# Variants of a minibinder against Flavobacterium muramidase

The target was a muramidase from Flavobacterium, possibly a single domain of it.

Target sequence: MKRFKIYFFIVTLLLISNANYATSVIPNNHFYIEQYKILAEKLSKEYKIPACIILGIAIVESASGTSKIARKLNNHFGFVGKNNVSWSRYKQYESIEDSYRDFCKKISQKAFYSKIKDSANYLEWIDKISKTGYSTAPKAWRKKITTTIVKHKLI

Starting binder sequence: SLPDKLTPEERLELMSAFLAFVQKQREEANRAMGELAEAMRRIGAKLGGPGEQRRLDRAIERLDDEANRQQMELEQRELQAFLEAARVLAEMKS

Predicted complex (target, then binder):
Amino acid sequence: MKRFKIYFFIVTLLLISNANYATSVIPNNHFYIEQYKILAEKLSKEYKIPACIILGIAIVESASGTSKIARKLNNHFGFVGKNNVSWSRYKQYESIEDSYRDFCKKISQKAFYSKIKDSANYLEWIDKISKTGYSTAPKAWRKKITTTIVKHKLI
Amino acid sequence: SLPDKLTPEERLELMSAFLAFVQKQREEANRAMGELAEAMRRIGAKLGGPGEQRRLDRAIERLDDEANRQQMELEQRELQAFLEAARVLAEMKS
Repeated sequence: MKRFKIYFFIVTLLLISNANYATSVIPNNHFYIEQYKILAEKLSKEYKIPACIILGIAIVESASGTSKIARKLNNHFGFVGKNNVSWSRYKQYESIEDSYRDFCKKISQKAFYSKIKDSANYLEWIDKISKTGYSTAPKAWRKKITTTIVKHKLI
Repeated sequence: SLPDKLTPEERLELMSAFLAFVQKQREEANRAMGELAEAMRRIGAKLGGPGEQRRLDRAIERLDDEANRQQMELEQRELQAFLEAARVLAEMKS
């Protein structure tokens, strides 16, 4: 009888734990895309940058909006700058849209921009942006962005 | 996604309003957590030395992580409910 009650208790704990794991595993990329696709499309029209570039980079740099800098500083693109916190050197924005606009503004000011604006060739965009020093590991960064765009059909 | 029966202008208006709602809700939650953390640290500074204060800081960080997880789950449920309400709204156009 003791072994039967122990097995029942263990099985119950495993079922509860599995239910909790299933509940805590949330496909964040889907919700992020639903939330920010329209903002990315709006800014794409305004800045002549493909929406898939804006959204794809935001997904990678913010961990689909789940990173601490994304949630505490409204920073979805990883730019360093002024903030009011002791734990980060990342720029603090008043809104998430402001971080999206800052990205588009900074890209629109790069020398390559005038030559590729309005182009739908997202691989060329990724290549050019990676060469601006956006990441210290540009090859891996290009792969992450490309994989994200293809996987989620952002084009 | 928002229904095709809605115009592009209506979809932009609704999504912009929803995002503003979520951002305000998140900002208030972040502000409230910051006030709680500050109160806990202020009390802890009267009660313990640097090692105990570092232990408290880690505990506050775990509390903040849990609150953030709960807020993210809430935001996901709110999006789903919003999209359902938008479908009802779109059906009124028939």

Every structure and binding outcome described here was computed rather than measured.

1. The first variant changed binder glutamate 27 to asparagine in helix 1, where the glutamate only grazed target Asn74 and Glu94. Carrying this edit, the binder was predicted to attach far more firmly. Asn27 hydrogen-bonded to target Asn74 and the Glu94 backbone, and binder Gln23 gained bonds to target Asn74 and the Ile96 backbone, although binder Gln76 lost one to target Asn28. A short, neutral amide probably suited this loop better than an acid near another acid. This variant became the parent, the design on which further edits were made.

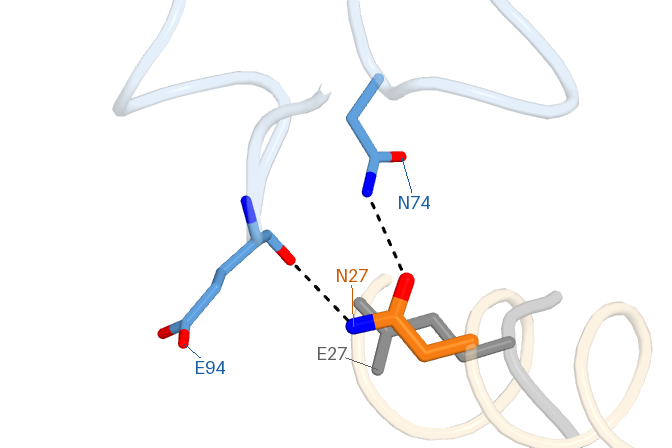
Glutamate 27 to asparagine, with the old side chain gray, the new one orange, and target Asn74 and Glu94 blue. These views use one predicted model apiece and draw its polar contacts as dashes; the description keeps to bonds found in a majority of the models.

2. Binder asparagine 30, in helix 1, was changed to glutamate. The asparagine had hydrogen-bonded to target Lys72 and the Arg71 backbone. The prediction was a much worse binder, and the parent stayed. Glu30 formed a salt bridge with Lys72, but both original bonds went, as did the one from binder Asn27 to target Asn74. Charge pairing apparently could not replace an amide, which can donate hydrogen bonds as well as accept them.

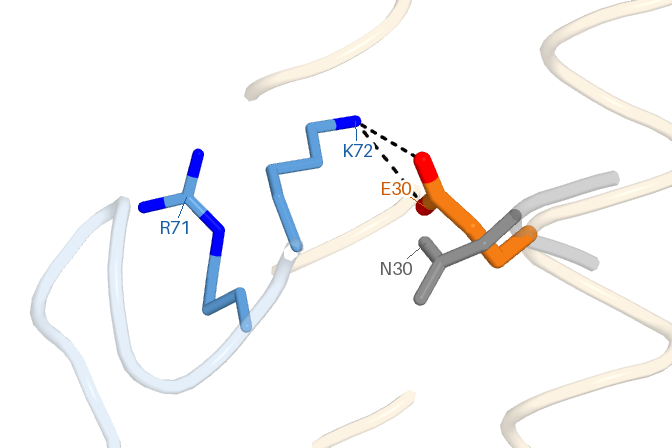
Asparagine 30 to glutamate, beside target Arg71 and Lys72.

3. Binder asparagine 68, which lay against target Arg71 from helix 2, was changed to aspartate. Introduced into the parent, the edit severely compromised predicted affinity and was dropped. Asp68 made a salt bridge with target Arg71 and touched Lys72, but the binder sat differently on the target. The added charge may have favored a poorer arrangement, though the contacts alone did not explain the loss.

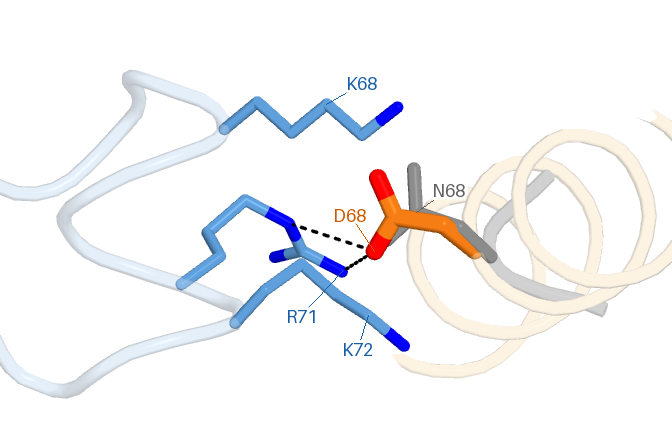
Asparagine 68 to aspartate near target Lys68, Arg71 and Lys72, with the old binder overlaid on the new pose.

4. Binder leucine 79, in helix 2, was changed to phenylalanine. The leucine had rested on target Phe31. Predicted binding moved upward, and this variant became the parent. Phe79 kept that contact and also reached target Glu34 and Gln35, so the larger ring probably covered this helix more fully. Elsewhere, binder Arg26 settled against target Arg71, while binder Leu19 lost touch with target Gln35.

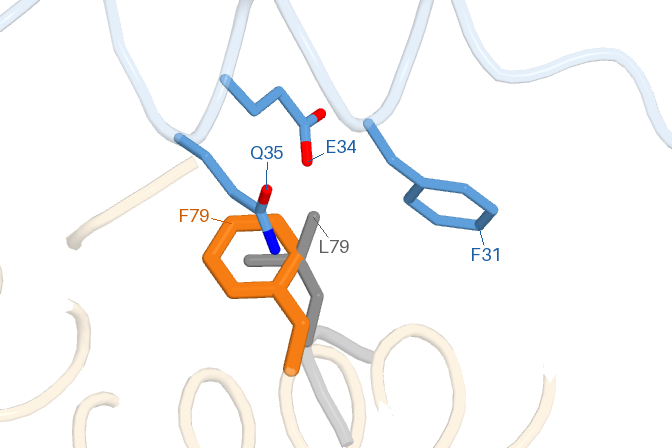
Leucine 79 to phenylalanine, with target Phe31, Glu34 and Gln35.

5. This variant combined two binder edits, glycine 34 to glutamate in helix 1 and asparagine 68 to aspartate. Gly34 had no lasting target contact, while Asn68 touched and hydrogen-bonded to target Arg71. With both edits, the binder was expected to hold about as firmly, and the parent stayed. Glu34 found no partner, and Asp68 again formed a salt bridge with Arg71. The earlier aspartate penalty therefore seemed to depend on context, but the roles of binder Phe79 and Glu34 could not be separated.

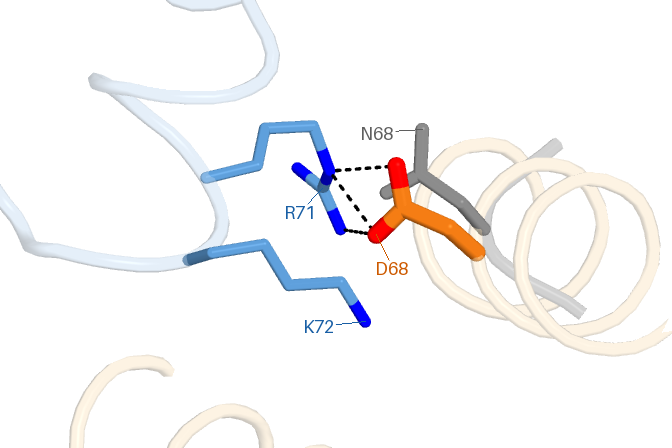
Asparagine 68 to aspartate, with target Arg71 and Lys72.

6. The next binder edits were leucine 19 to serine in helix 1 and glutamine 80 to methionine in helix 2. The old residues had contacted target Tyr36 and Phe31, respectively. The modelled result was a worse binder, so neither was kept. Met80 still met Phe31, but Ser19 had no stable contact, and binder Asn27 lost both hydrogen bonds. Removing hydrophobic cover from Tyr36 was a plausible cause, although neither edit was tested alone.

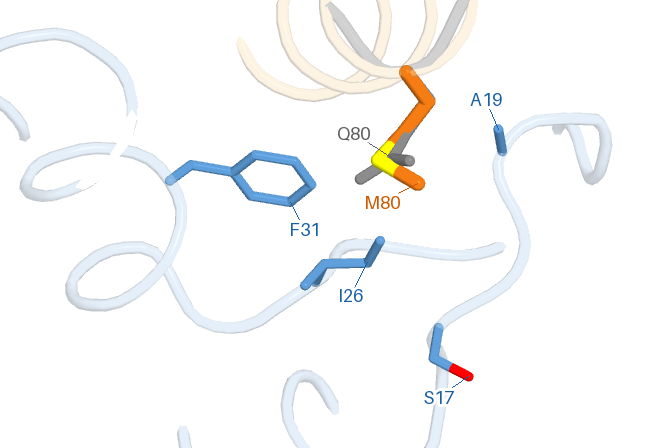
Glutamine 80 to methionine near target Ile26 and Phe31, with the old binder overlaid on the new pose.

7. Binder glutamine 23, in helix 1, was changed to leucine. The glutamine had touched target Ser95 and hydrogen-bonded to Asn74 and the Ile96 backbone. The edit gave a sharply reduced computed affinity and was discarded. Leu23 lay against Ile96, the binder shifted, and its Asn27 lost the bond to the target Glu94 backbone. A new salt bridge from binder Glu61 to target Lys68 did not compensate. This site probably needed hydrogen bonds that a leucine side chain cannot make.

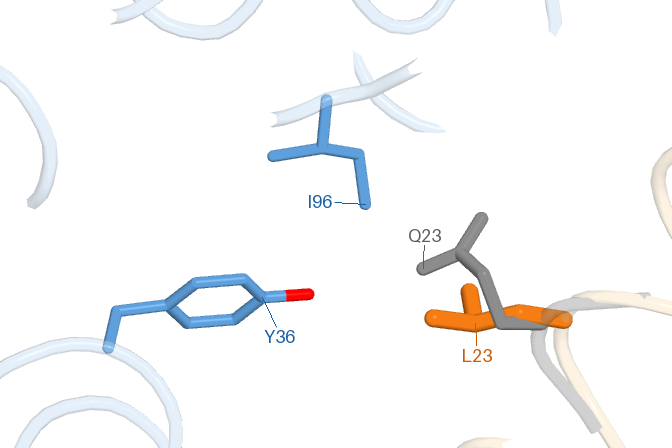
Glutamine 23 to leucine near target Tyr36 and Ile96, with the old binder overlaid on the new pose.

8. Two edits were made in binder helix 2, glutamate 52 to glycine and phenylalanine 79 to arginine. Glu52 had no consistent target contact, whereas Phe79 covered target Phe31, Glu34 and Gln35. Predicted binding went steeply downward, and the parent stayed. Arg79 retained only Phe31, the pose moved, and binder Gln23 lost its bond to target Asn74. Losing the ring probably mattered, but Gly52, though also without a partner, could have destabilized the helix.

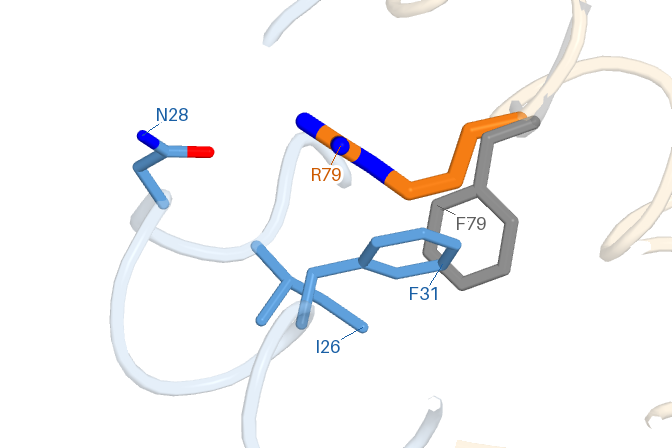
Phenylalanine 79 to arginine near target Ile26, Asn28 and Phe31, with the old binder overlaid on the new pose.

9. Binder phenylalanine 79, with the same target partners, was changed to alanine. Carrying this edit, the binder was predicted to attach far less firmly, so the phenylalanine stayed. Ala79 merely brushed target Ile26, and binder Leu12 lost contact with target Lys42. Together with the leucine and arginine variants, this suggested that the patch around target Phe31 rewarded a large hydrophobic surface.

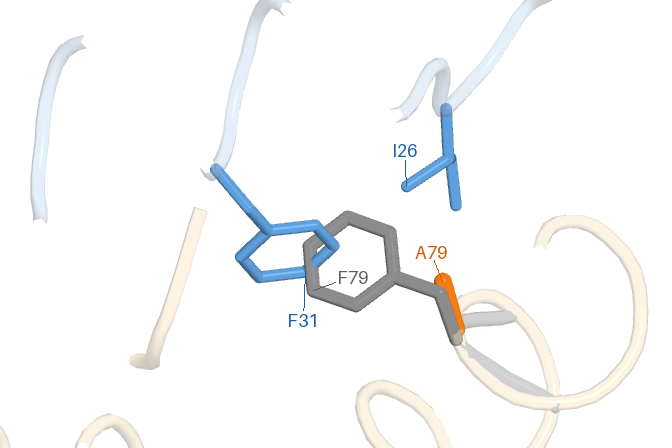
Phenylalanine 79 to alanine near target Ile26 and Phe31, with the old binder overlaid on the new pose.

10. This variant changed methionine 72 to glutamate and glutamine 76 to valine in binder helix 2. Met72 had leaned on target Thr66 and Arg71, while Gln76 touched target Phe31 and could hydrogen-bond to Asn28. The pair was predicted to make a worse binder and was dropped. Val76 kept the Phe31 contact, but Glu72 scarcely reached the methionine's partners. Target Arg71 also lost its contact with binder Arg26 and its bond to binder Asn68. Looser packing there or the missing amide at 76 could have been responsible.

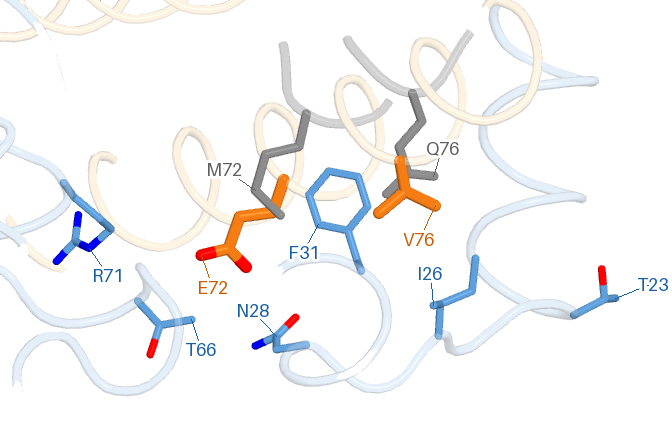
Methionine 72 to glutamate and glutamine 76 to valine, with target Asn28, Phe31, Thr66 and Arg71.

11. Binder leucine 12 was changed to serine in helix 1, along with glutamate 52 to glutamine. Leu12 had nestled against target Ile38 and Lys42, and Glu52 had no regular partner. Together the edits compromised modelled affinity, and neither was retained. Ser12 only skimmed Ile38, Gln52 remained unengaged, and binder Asn27 lost its bond to target Asn74. The lost leucine packing seemed the likelier cause, though it was not isolated.

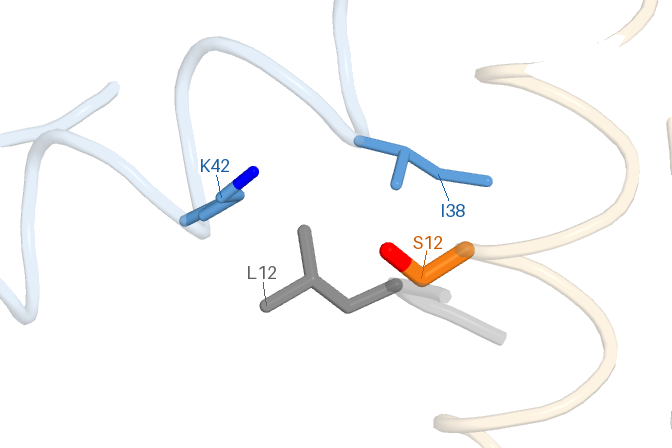
Leucine 12 to serine, with target Ile38 and Lys42.

12. Binder glutamate 73, a helix 2 residue without a persistent target contact, was changed to tyrosine. Predicted binding showed no clear movement either way, and the parent stayed. Tyr73 just reached target Val25, while binder Arg26 no longer rested on target Arg71. The ring probably buried too little surface to matter.

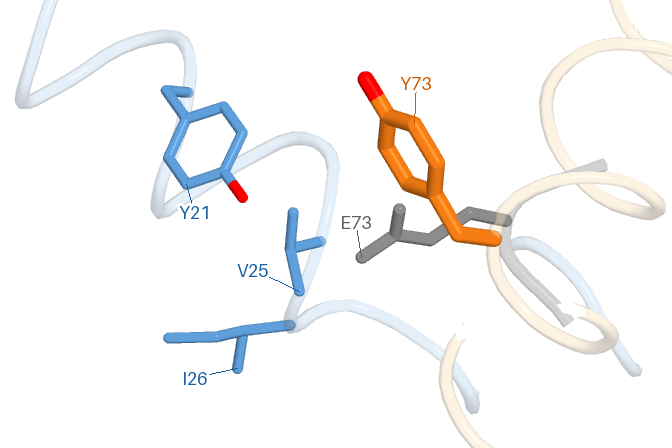
Glutamate 73 to tyrosine, with target Tyr21, Val25 and Ile26.

13. Binder asparagine 27, hydrogen-bonded to target Asn74 and the Glu94 backbone, was changed back to glutamate. With this reversal, the binder was expected to hold less firmly, so the asparagine stayed. Glu27 bonded to Asn74 but not Glu94, and binder Gln23 traded its Asn74 bond for one to that backbone. The effect was smaller than in the first variant, but again suggested that the short amide organized this network better.

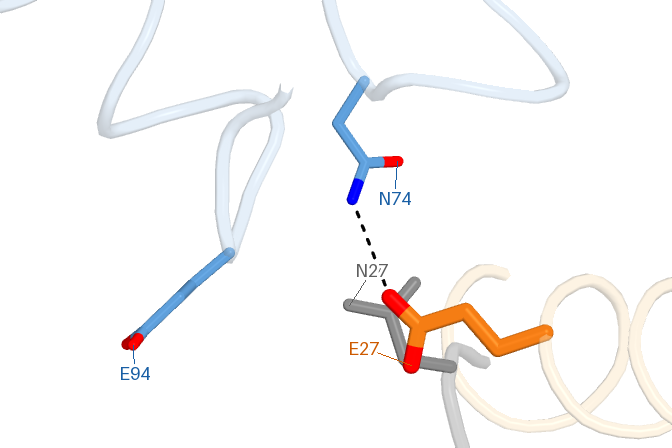
Asparagine 27 to glutamate, with target Asn74 and Glu94.

14. Binder methionine 72, which lay across target Thr66 and Arg71, was changed to glutamine. The prediction was a worse binder, and the edit was dropped. Gln72 made only glancing contact with target Gly65, Thr66 and Arg71. Like glutamate, it probably fitted the nonpolar parts of the threonine and arginine less well than methionine did.

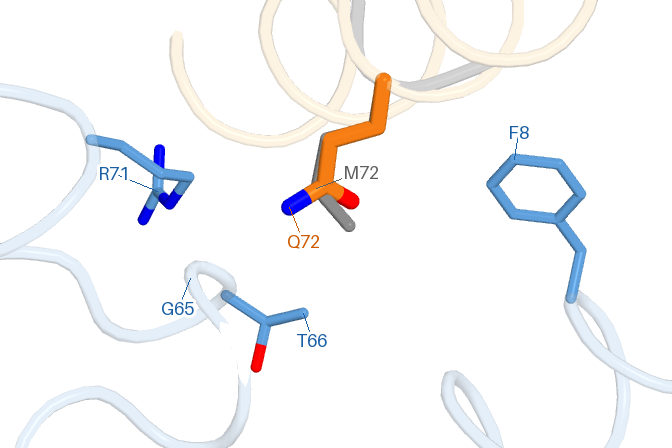
Methionine 72 to glutamine near target Gly65, Thr66 and Arg71, with the old binder overlaid on the new pose.

15. Two edits were made in binder helix 1, valine 22 to glutamine and arginine 26 to isoleucine. Val22 had no sustained target contact, and Arg26 lay against target Arg71. Introduced together, they improved predicted affinity, and this variant became the parent. Gln22 hydrogen-bonded to target Gln35, while Ile26 lightly touched target Arg71, Asn74 and Ile96. The gain could have come from the new bond, from relieving repulsion between the arginines, or from both.

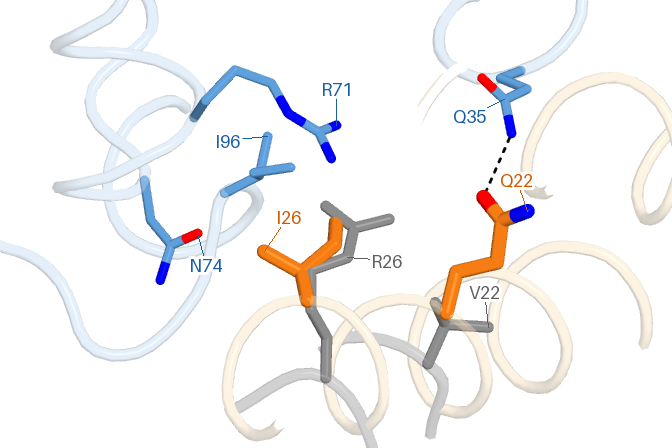
Valine 22 to glutamine and arginine 26 to isoleucine, with target Gln35, Arg71, Asn74 and Ile96.

16. Binder aspartate 65, in helix 2 and with no settled target contact, was changed to leucine. Computed binding stayed about level, and the parent was retained. Leu65 only grazed target Tyr21 and Ser24, probably too lightly for the added hydrophobic surface to help.

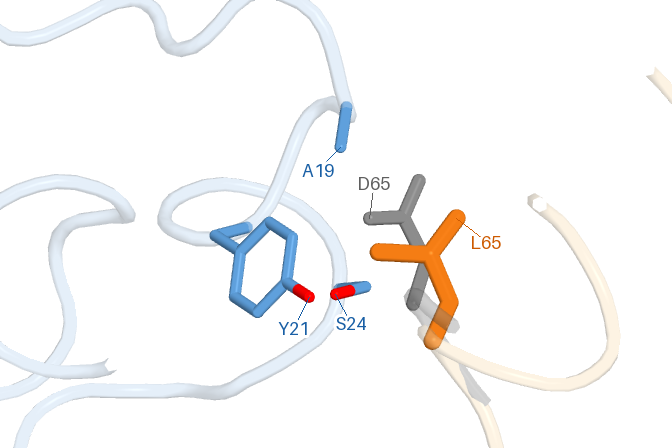
Aspartate 65 to leucine, with target Ala19, Tyr21 and Ser24.

The best design was variant 15, which had a confidently modelled interface and was predicted to bind far better than the start. It carried valine 22 to glutamine, arginine 26 to isoleucine, glutamate 27 to asparagine and leucine 79 to phenylalanine.

Final binder sequence: SLPDKLTPEERLELMSAFLAFQQKQINEANRAMGELAEAMRRIGAKLGGPGEQRRLDRAIERLDDEANRQQMELEQREFQAFLEAARVLAEMKS

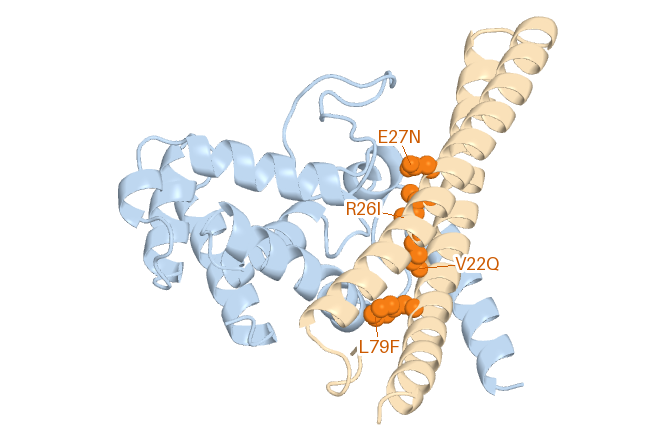
The final complex, with the target pale blue, the binder pale orange, and side chains that differ from the start as orange spheres.

For this target, the predictions favored hydrophobic packing along its helix from Phe31 to Lys42. On the binder, that meant a large aromatic at 79, supported by Leu12, Met15 and Leu19. Methionine was also preferred at binder position 72, against target Thr66 and Arg71. Neutral amides were favored at binder positions 23, 27 and 30, where they bonded to target Lys72, Asn74 and nearby backbone groups. Binder Asp64 and Glu75 supplied salt bridges to target Lys72 and Arg71 but were never varied, and binder Gln22 and Ile26 were favored as a pair.

The predictions argued against leucine at binder position 23, acids at 27 or 30, polar replacements at 72, and alanine or arginine at 79. Serine at 12 or 19 was suspect, aspartate at 68 was neutral at best despite its salt bridge, and extra bulk at 65 or 73 brought no clear gain.